Notes on a minibinder against a lipocalin family protein from Fluviicola

A single tryptophan stands out in this patch of the target, a lipocalin family protein from Fluviicola. It lies on a strand among leucine, phenylalanine and glutamine, while charged residues and tyrosines fill the other side of the site. Lipocalins are typically small beta-barrel proteins that carry greasy molecules. The binder is a 64-residue helical minibinder.

Target: MKHILYLFLAVGLITSCSKEKKALKSLGGETWVMTKSTYEDTGNEDLSGIRRAFTFDKCKPKDQPCSGTFVYQIPEFNQDLQWTITYTLSDDADHLTIVRTPSNFQGTVQTDEYDVLQLKKTFMELKNLANNHVSEWNVE
Starting binder: MLKELLEEFKRRFKEGIDLKEAARIIAQKIKSGEFSLKDVFAEEPDEDLLDYVALELLEEKAKQ

Here is the predicted structure of the unmutated complex.
């Protein structure tokens, strides 16, 4: 049964690499804007007037963690918070780690951990594991 | 003064009382230019707090 075992191992490795590569191709090279925000306690948040956006640079699995930016903006009141980020997607593309470093203000480096609930070509859904905040994002 | 306002906000958050009023005070000072959302987040890096203050800031605009 060594040949059957080797086939299962080979198929498993190929499938995992394909998932990660496909997911990174979907994420990278795009700007993703938050289009829905749901908190466990308070439900859907009104997003009008607030822009939250990730931009992920193109990324290959072997080059992770990869770079990008995040912004939190309220244009009406001239509020514009900016970070540089690094991001790492898990082998099976179901967990995303983002390290945020302020780039236009003095602040601490933060690490956020997400379950990737959905990731499609122009849509993704993330769950922040620290507070169970669920967010939907669309390519701009 | 910002640190003291944020300590009061966090205390009310833990106790579940008058949270909206604490956020309103911070938002009014942002509107006046006394400090910014950057200052708030730099002092307390909590996105939930940031969202509370941001939403109150936008609500104050609607009243005026």
């Amino acid at each position: 049964m060594k040949h059957i075992l080797y086939l299962f191992l080979a198929v498993g490795l190929i499938t995992s690499c394909s998932k990660e590569k496909k997911a990174l191709k979907s994420l990278g090279g795009e700007t993703w804007v938050m289009t829905k925000s749901t908190y466990e306690d308070t439900g859907n948040e009104d997003l009008s007037g607030i822009r939250r956006a990730f931009t992920f640079d193109k990324c290959k699995p072997k080059d992770q963690p990869c770079s990008g930016t995040f912004v939190y903006q309220i244009p009406e009141f001239n509020q514009d918070l900016q970070w540089t980020i690094t991001y790492t997607l898990s082998d099976d593309a179901d967990h995303l780690t983002i390290v945020r470093t302020p780039s236009n203000f003095q602040g601490t480096v933060q690490t956020d951990e997400y379950d990737v609930l959905q990731l499609k070509k122009t849509f993704m859904e993330l769950k922040n594991l620290a507070n169970n905040h669920v967010s939907e994002w669309n390519v701009e | 003064m910002l640190k003291e306002l944020l300590e009061e906000f966090k205390r009310r958050f833990k106790e579940g009382i008058d949270l909206k009023e604490a956020a309103r005070i911070i938002a009014q000072k942002i509107k006046s230019g006394e400090f910014s959302l950057k200052d708030v987040f730099a002092e307390e890096p909590d996105e939930d707090l940031l969202d509370y203050v941001a939403l109150e800031l936008l609500e104050e605009k609607a009243k005026q």

Nothing here was measured: the structures, and every statement about better or worse binding, are computer predictions.

The tryptophan is Trp83, and in the starting model the binder's Phe41 lay against it, along with the target's Leu81, Phe105 and Gln110. The binder's last helix crossed the rest of the site. Its Leu58 and Leu57 met Phe77 on a target loop, Asp51 paired with Arg52, and Glu47 paired with Arg100. Each trial below was compared with the incumbent, the best design so far.

Trial 1 combined P45T, in a binder loop, with K61Y, near the end of the last helix. The variant was far inferior by the score, and the incumbent stayed. Pro45 had made a backbone hydrogen bond to the target's Gln110, and Lys61 had lain on Phe77 and formed a salt bridge with Glu76. The variant's pose was too uncertain to read new contacts. Tyrosine cannot replace lysine's positive charge, which may have mattered, but the two substitutions were not separated.

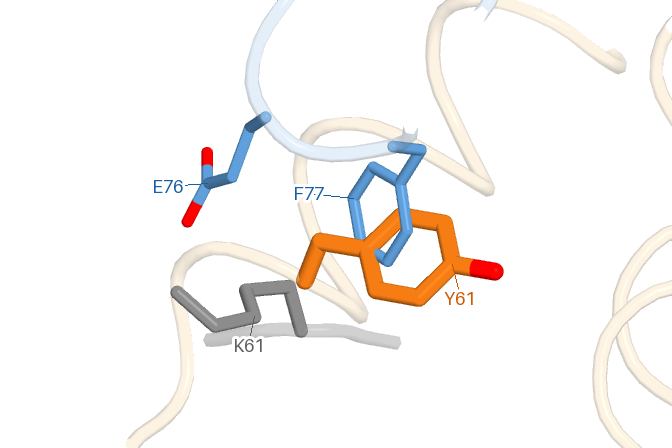
K61Y, laid onto the earlier design's pose, with the old side chain in gray, the new one in orange and the target's Glu76 and Phe77 in blue. The close-ups each come from a single predicted structure, whose polar contacts are dashed; the discussion ignores those that don't recur across predictions.

Trial 2 made one substitution, L58Y, on the last helix. It was predicted to bind more weakly than the incumbent, which was kept. Leu58 had sat against the target's Gly49, Ile50, Ile74 and Phe77. No reliable pose came back for Tyr58, so the likeliest reading, that a larger and more polar side chain suits this greasy spot poorly, is an inference.

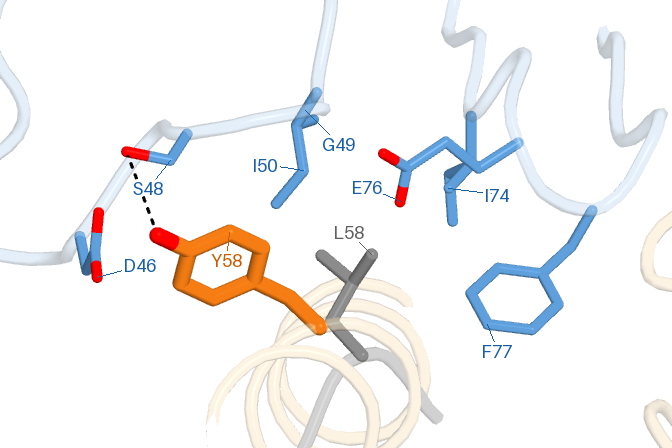
L58Y beside the target's Gly49, Ile50, Ile74 and Phe77.

Trial 3 paired L58Y with L50F, also on the last helix. By the score this was far inferior, so the incumbent was unchanged. Leu50 had touched the target's Tyr72, and Leu58 had its contacts around Ile74 and Phe77. Again the model gave no trustworthy pose. L58Y had already done worse alone, so the pair says little about L50F.

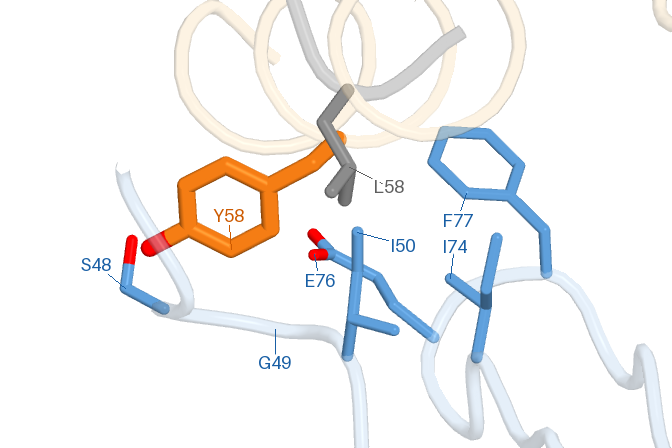
L58Y, laid onto the earlier design's pose, near the target's Gly49, Ile50, Ile74 and Phe77.

Trial 4 tested P45N alone. The variant was predicted to bind more weakly, and the incumbent stood. Pro45's known contribution was its backbone hydrogen bond to Gln110. With no dependable pose for Asn45, the contacts cannot say whether that bond survived. One possibility is that the loop lost some of the stiffness proline gives.

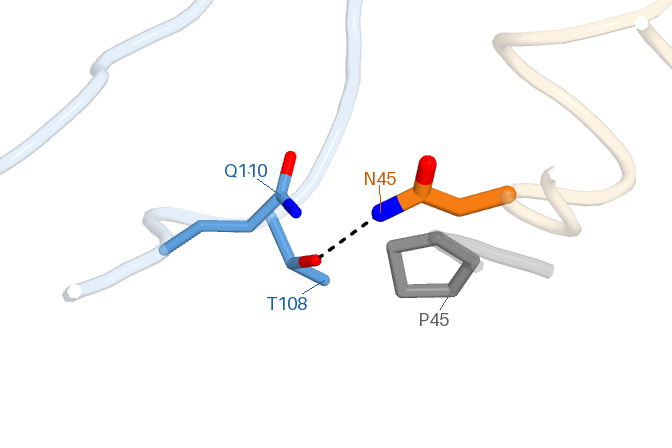
P45N near the target's Thr108 and Gln110.

Trial 5 brought in D48E and L55R, both on the last helix. This design was predicted to bind far more tightly and became the incumbent, carrying both substitutions forward. Asp48 had hydrogen-bonded to the target's Tyr39 and Asn131; Glu48 lay on Tyr39 and hydrogen-bonded to Thr42, though close to the like charge of Asp41. Leu55 had only rested on Glu45, whereas Arg55 formed a salt bridge with Asp46 and hydrogen bonds to the backbone of Asp46 and Ser48. A positive charge facing an acidic loop plausibly helped, but the trial does not divide the credit.

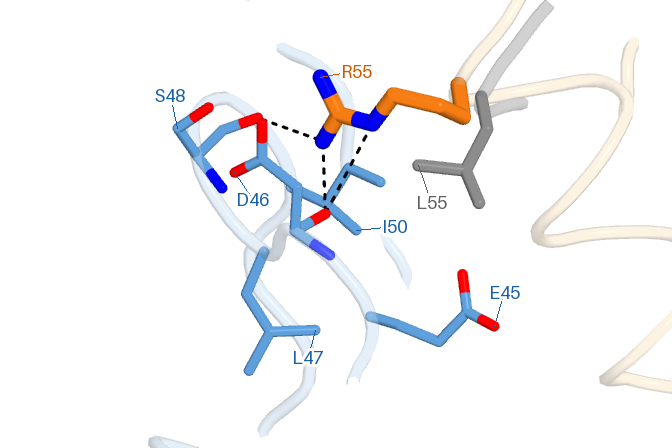
L55R beside the target's Glu45, Asp46 and Ser48.

Trial 6 put A42L, P45G and E48Q into the new incumbent. The result was far inferior by the score and was dropped. Gly45 only grazed Gln110, without proline's backbone hydrogen bond. Gln48 stayed on Tyr39 and exchanged its hydrogen bond to Thr42 for one to Asp41. Position 42 had slight contact with the target's 105 to 108 loop before and after. The lost bond at position 45 may have contributed, but three changes came together.

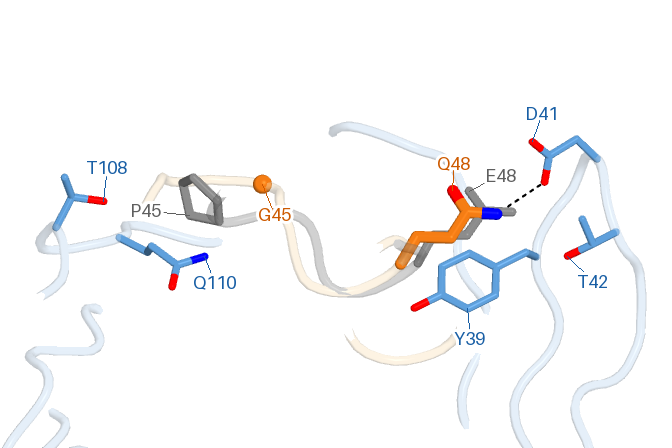
E48Q and P45G, with the target's Tyr39, Asp41, Thr42 and Gln110.

Trial 7 changed two neighbors on the third helix, K38L and F41L. Predicted binding was far weaker, and the incumbent remained. Lys38 had touched Leu81 and Phe105 and hydrogen-bonded to the backbone of Asn104; Leu38 kept only Leu81. Phe41 had covered Leu81, Trp83, Phe105 and Gln110; Leu41 also kept only Leu81. Leucine has neither lysine's charge nor phenylalanine's ring, so both losses are reasonable suspects.

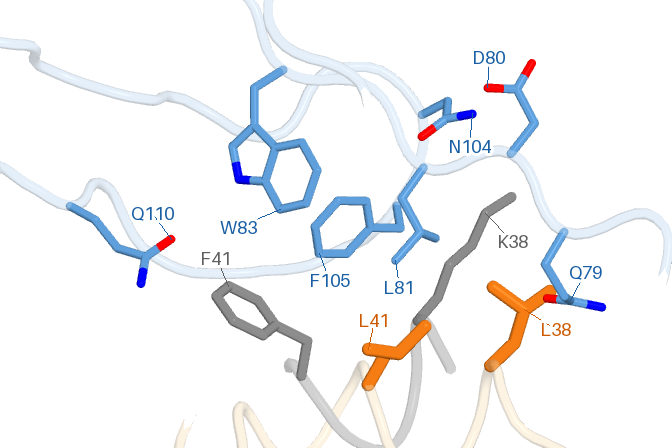
F41L and K38L near the target's Leu81, Trp83, Asn104 and Phe105.

Trial 8 joined L19I on the second helix, L37I on the third and Y52Q on the fourth. The combination was superior by the score, and all three substitutions were carried forward. Position 19 had no steady target contact in either version. Ile37 kept Ile74, Gln79 and the backbone hydrogen bond to Gln79, and added Tyr72 and Leu81. Tyr52 had leaned on Thr42, while Gln52 only brushed Thr42 and Glu45. The fuller contact at position 37 may explain the gain, though it was not tested alone.

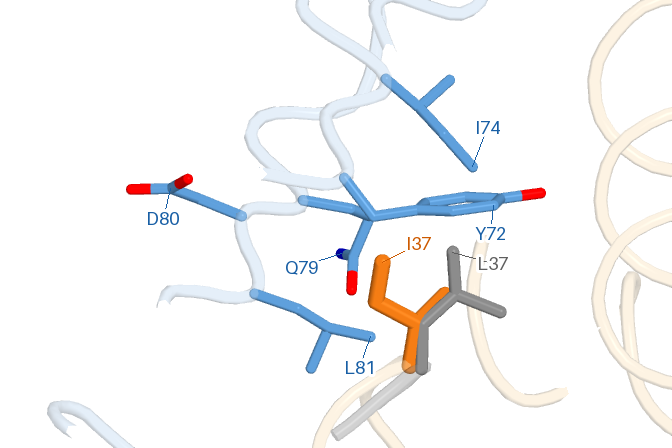
L37I among the target's Tyr72, Ile74, Gln79 and Leu81.

Trial 9 was a single substitution on the last helix, D51Q. It was predicted to bind far more weakly, leaving the incumbent in place. Asp51 had formed a salt bridge with the target's Arg52 and hydrogen bonds to Tyr39 and Tyr72, despite sitting near the like charge of Glu45. Gln51 kept the hydrogen bond to Tyr39 but lost the other two interactions. Glutamine is neutral, so losing the charge pairing with Arg52 is the likely cause.

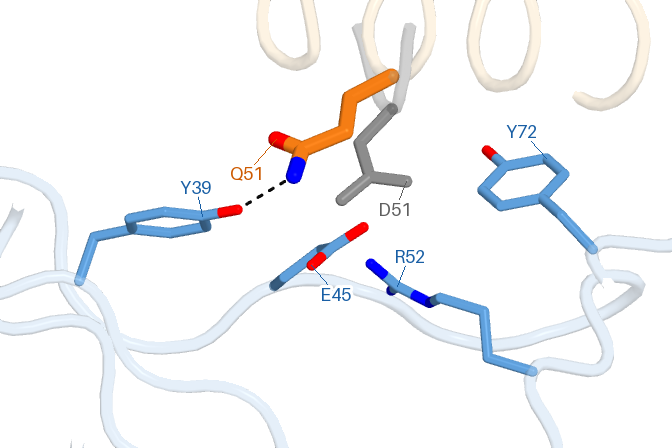
D51Q with the target's Tyr39, Glu45, Arg52 and Tyr72.

Trial 10 tried A54L, one turn further along that helix. By the score it was inferior, and the incumbent held. Ala54 had touched Ile50 and Ile74; Leu54 touched both and reached Tyr72 as well. More contact at the site of change did not bring a better score. The bulkier side chain may have disturbed its surroundings, since the binder's Phe13 lost Thr42, Ile30 lost Gln79 and Ile37 lost Tyr72.

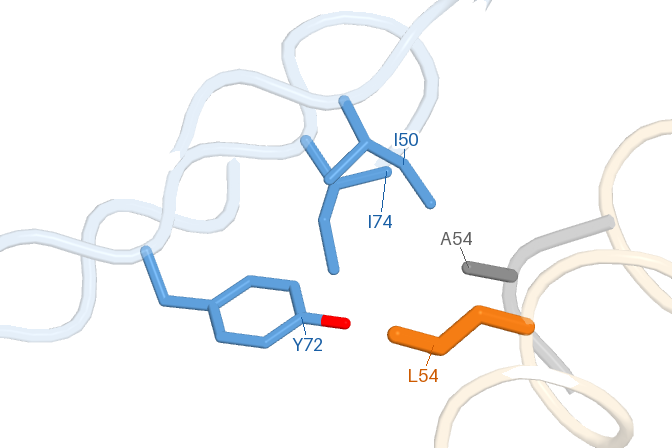
A54L beside the target's Ile50, Tyr72 and Ile74.

Trial 11 combined F41W, A42F and L50V. The variant was far inferior by the score and was not kept. Trp41 held Leu81, Trp83 and Phe105 and gained Tyr72, but gave up Gln110. Phe42 settled on Gln106, and Val50 merely grazed Tyr72, which Leu50 had covered. Valine's smaller size could account for that last loss; which substitution did the harm is unknown.

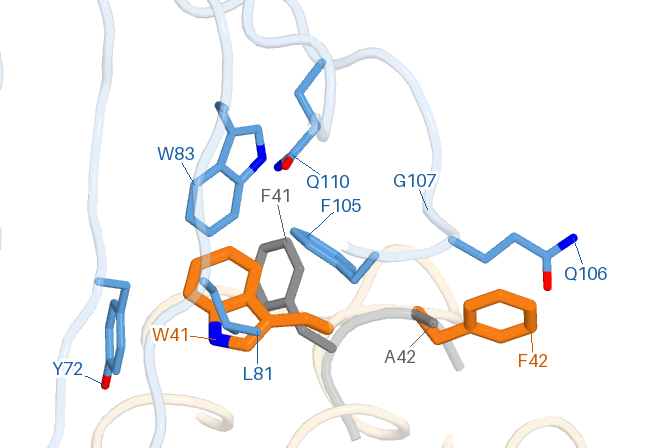
F41W and A42F near the target's Tyr72, Leu81, Trp83, Phe105 and Gln106.

Trial 12 joined K38L, F41Y and L58N. Predicted binding fell far below that of the incumbent, which stayed. The three original residues had covered Leu81, Trp83 and Phe105 at one end and Ile50, Ile74 and Phe77 at the other. The variant's pose was too unsure to show what replaced them. Asparagine is polar and would be expected to fit poorly where Leu58 had been, but the trial cannot single it out.

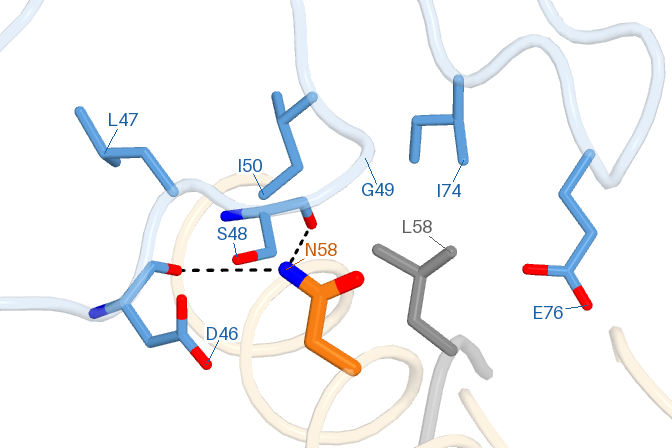
L58N near the target's Gly49, Ile50 and Ile74.

Trial 13 made one substitution, K38R. It was predicted to bind about as tightly as the incumbent, which was retained. Lys38 had hydrogen-bonded to the backbone of Asn104; Arg38 did so to the backbone of Asp80 instead, while still touching Leu81, Asn104 and Phe105. Both side chains are long and positively charged, which fits the near tie.

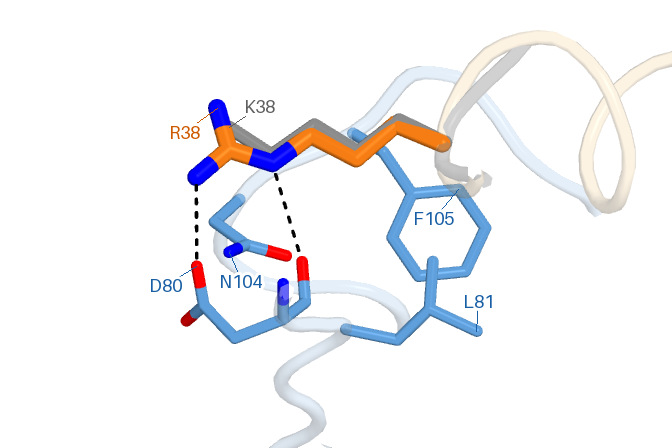
K38R with the target's Asp80, Leu81, Asn104 and Phe105.

Trial 14 tested E60L, on the last helix. It was superior by the score and became the incumbent, so Leu60 was carried forward. Neither Glu60 nor Leu60 had a steady contact with the target, and no other contact changed. The interface therefore does not explain the gain.

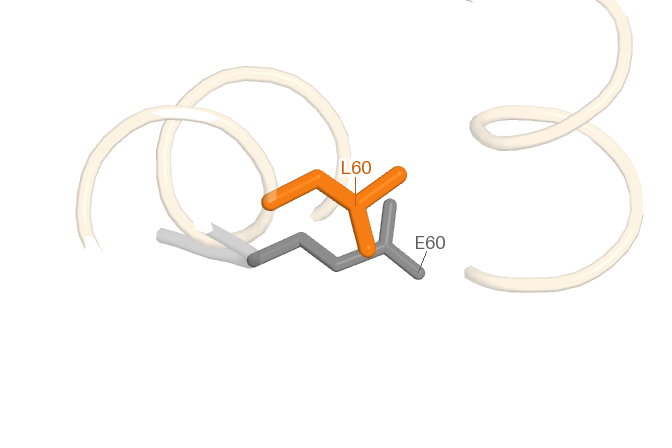
E60L, with no target residue close enough to be drawn.

Trial 15 returned to the loop with P45V. The variant was predicted to bind more weakly, and the incumbent stayed. Val45 touched Gln110 but lacked Pro45's backbone hydrogen bond to it. Ile37 also lost its backbone hydrogen bond to Gln79. Valine is greasy like proline, so greasiness alone was apparently not enough here.

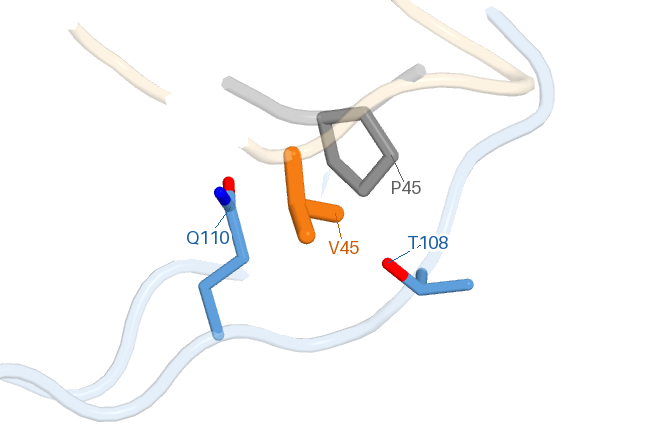
P45V near the target's Thr108 and Gln110.

Trial 16 combined I37N, K38S and P45N. By the score it was far inferior and was set aside. Ile37 had covered Tyr72, Ile74, Gln79 and Leu81, and Lys38 had reached Asn104 and Phe105. No usable pose emerged. Asparagine is more polar than isoleucine, and serine is short and uncharged, so both probably suited their places less well, but P45N had already scored worse alone.

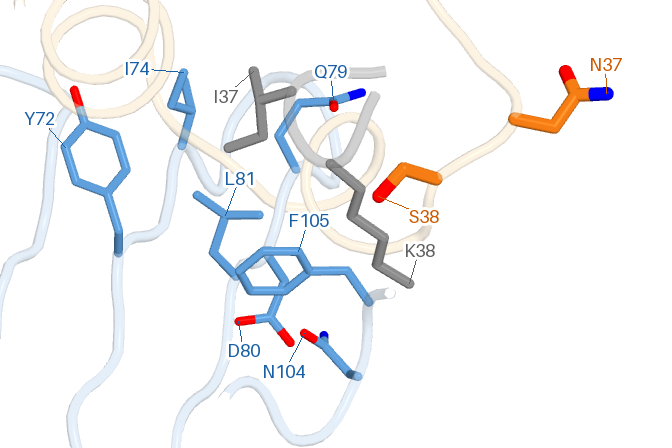
I37N and K38S, laid onto the earlier design's pose, near the target's Ile74, Gln79, Leu81 and Asn104.

Trial 17 paired K14E on the first helix with K31M on the second. This variant was predicted to bind more weakly and was not adopted. Position 14 had no steady target contact either way. Lys31 had just grazed Phe77, and Met31 rested on it more fully. Elsewhere Ile37 lost Tyr72 and its backbone hydrogen bond to Gln79, which may have outweighed that gain.

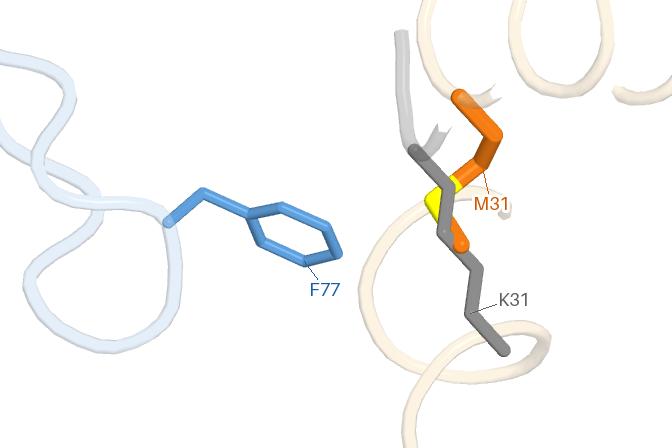
K31M beside the target's Phe77.

Trial 18 was I25E, on the second helix. The score barely distinguished it from the incumbent, which was kept. Neither side chain had a steady contact with the target, in keeping with a result that hardly moved.

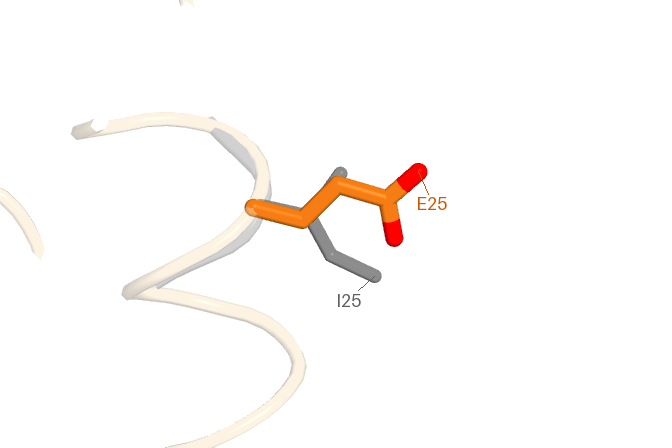
I25E, with no target residue close enough to be drawn.

Trial 19 tried I37Y on the third helix. It was far inferior by the score, so the incumbent was unchanged. Tyr37 still touched Ile74, Gln79 and Leu81, but lost Tyr72 and the backbone hydrogen bond to Gln79. The larger aromatic side chain probably did not fit as isoleucine had.

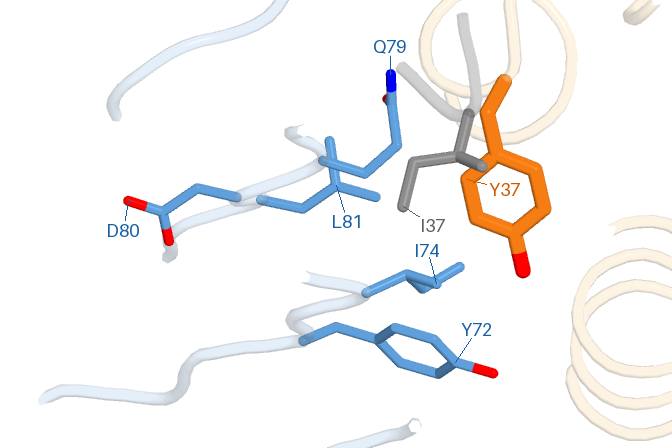
I37Y among the target's Tyr72, Ile74, Gln79 and Leu81.

The overall best was therefore the design from trial 14, carrying L19I, L37I, D48E, Y52Q, L55R and E60L. It was predicted to bind far more tightly than the starting design.

Final binder: MLKELLEEFKRRFKEGIDIKEAARIIAQKIKSGEFSIKDVFAEEPDEELLDQVARELLELKAKQ

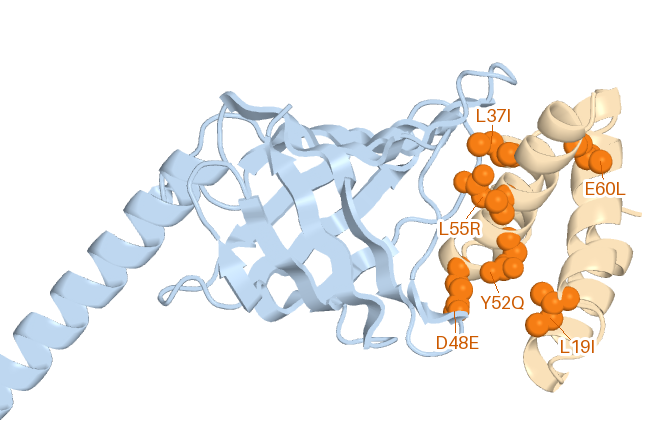
The whole final complex, with the target in pale blue, the binder in pale orange and the side chains that differ from the start as orange spheres.

Taken together, the predictions favor a binder that matches a greasy middle and charged edges. Against Ile74 and its neighbors, they favor mid-sized greasy side chains: isoleucine at position 37, where tyrosine did far worse, and leucine at 58, where tyrosine also lost. Alanine at 54 outscored leucine, so extra bulk there is best avoided. By Leu81, Trp83 and Phe105, phenylalanine at 41 was never beaten, though its replacements were always tested alongside other changes. Position 38 favors a long, positively charged side chain, with lysine and arginine nearly equal. An acid at 51 to pair with Arg52 has the clearest support, since glutamine alone cost a great deal. Arginine at 55 facing Asp46 and glutamate at 48 near Tyr39 and Thr42 arrived together in a large gain, so their shares are unknown. Proline at 45 is worth keeping beside Gln110, as asparagine and valine each did worse alone. Finally, Leu60 helped without touching the target, a reminder that contacts do not account for every predicted gain.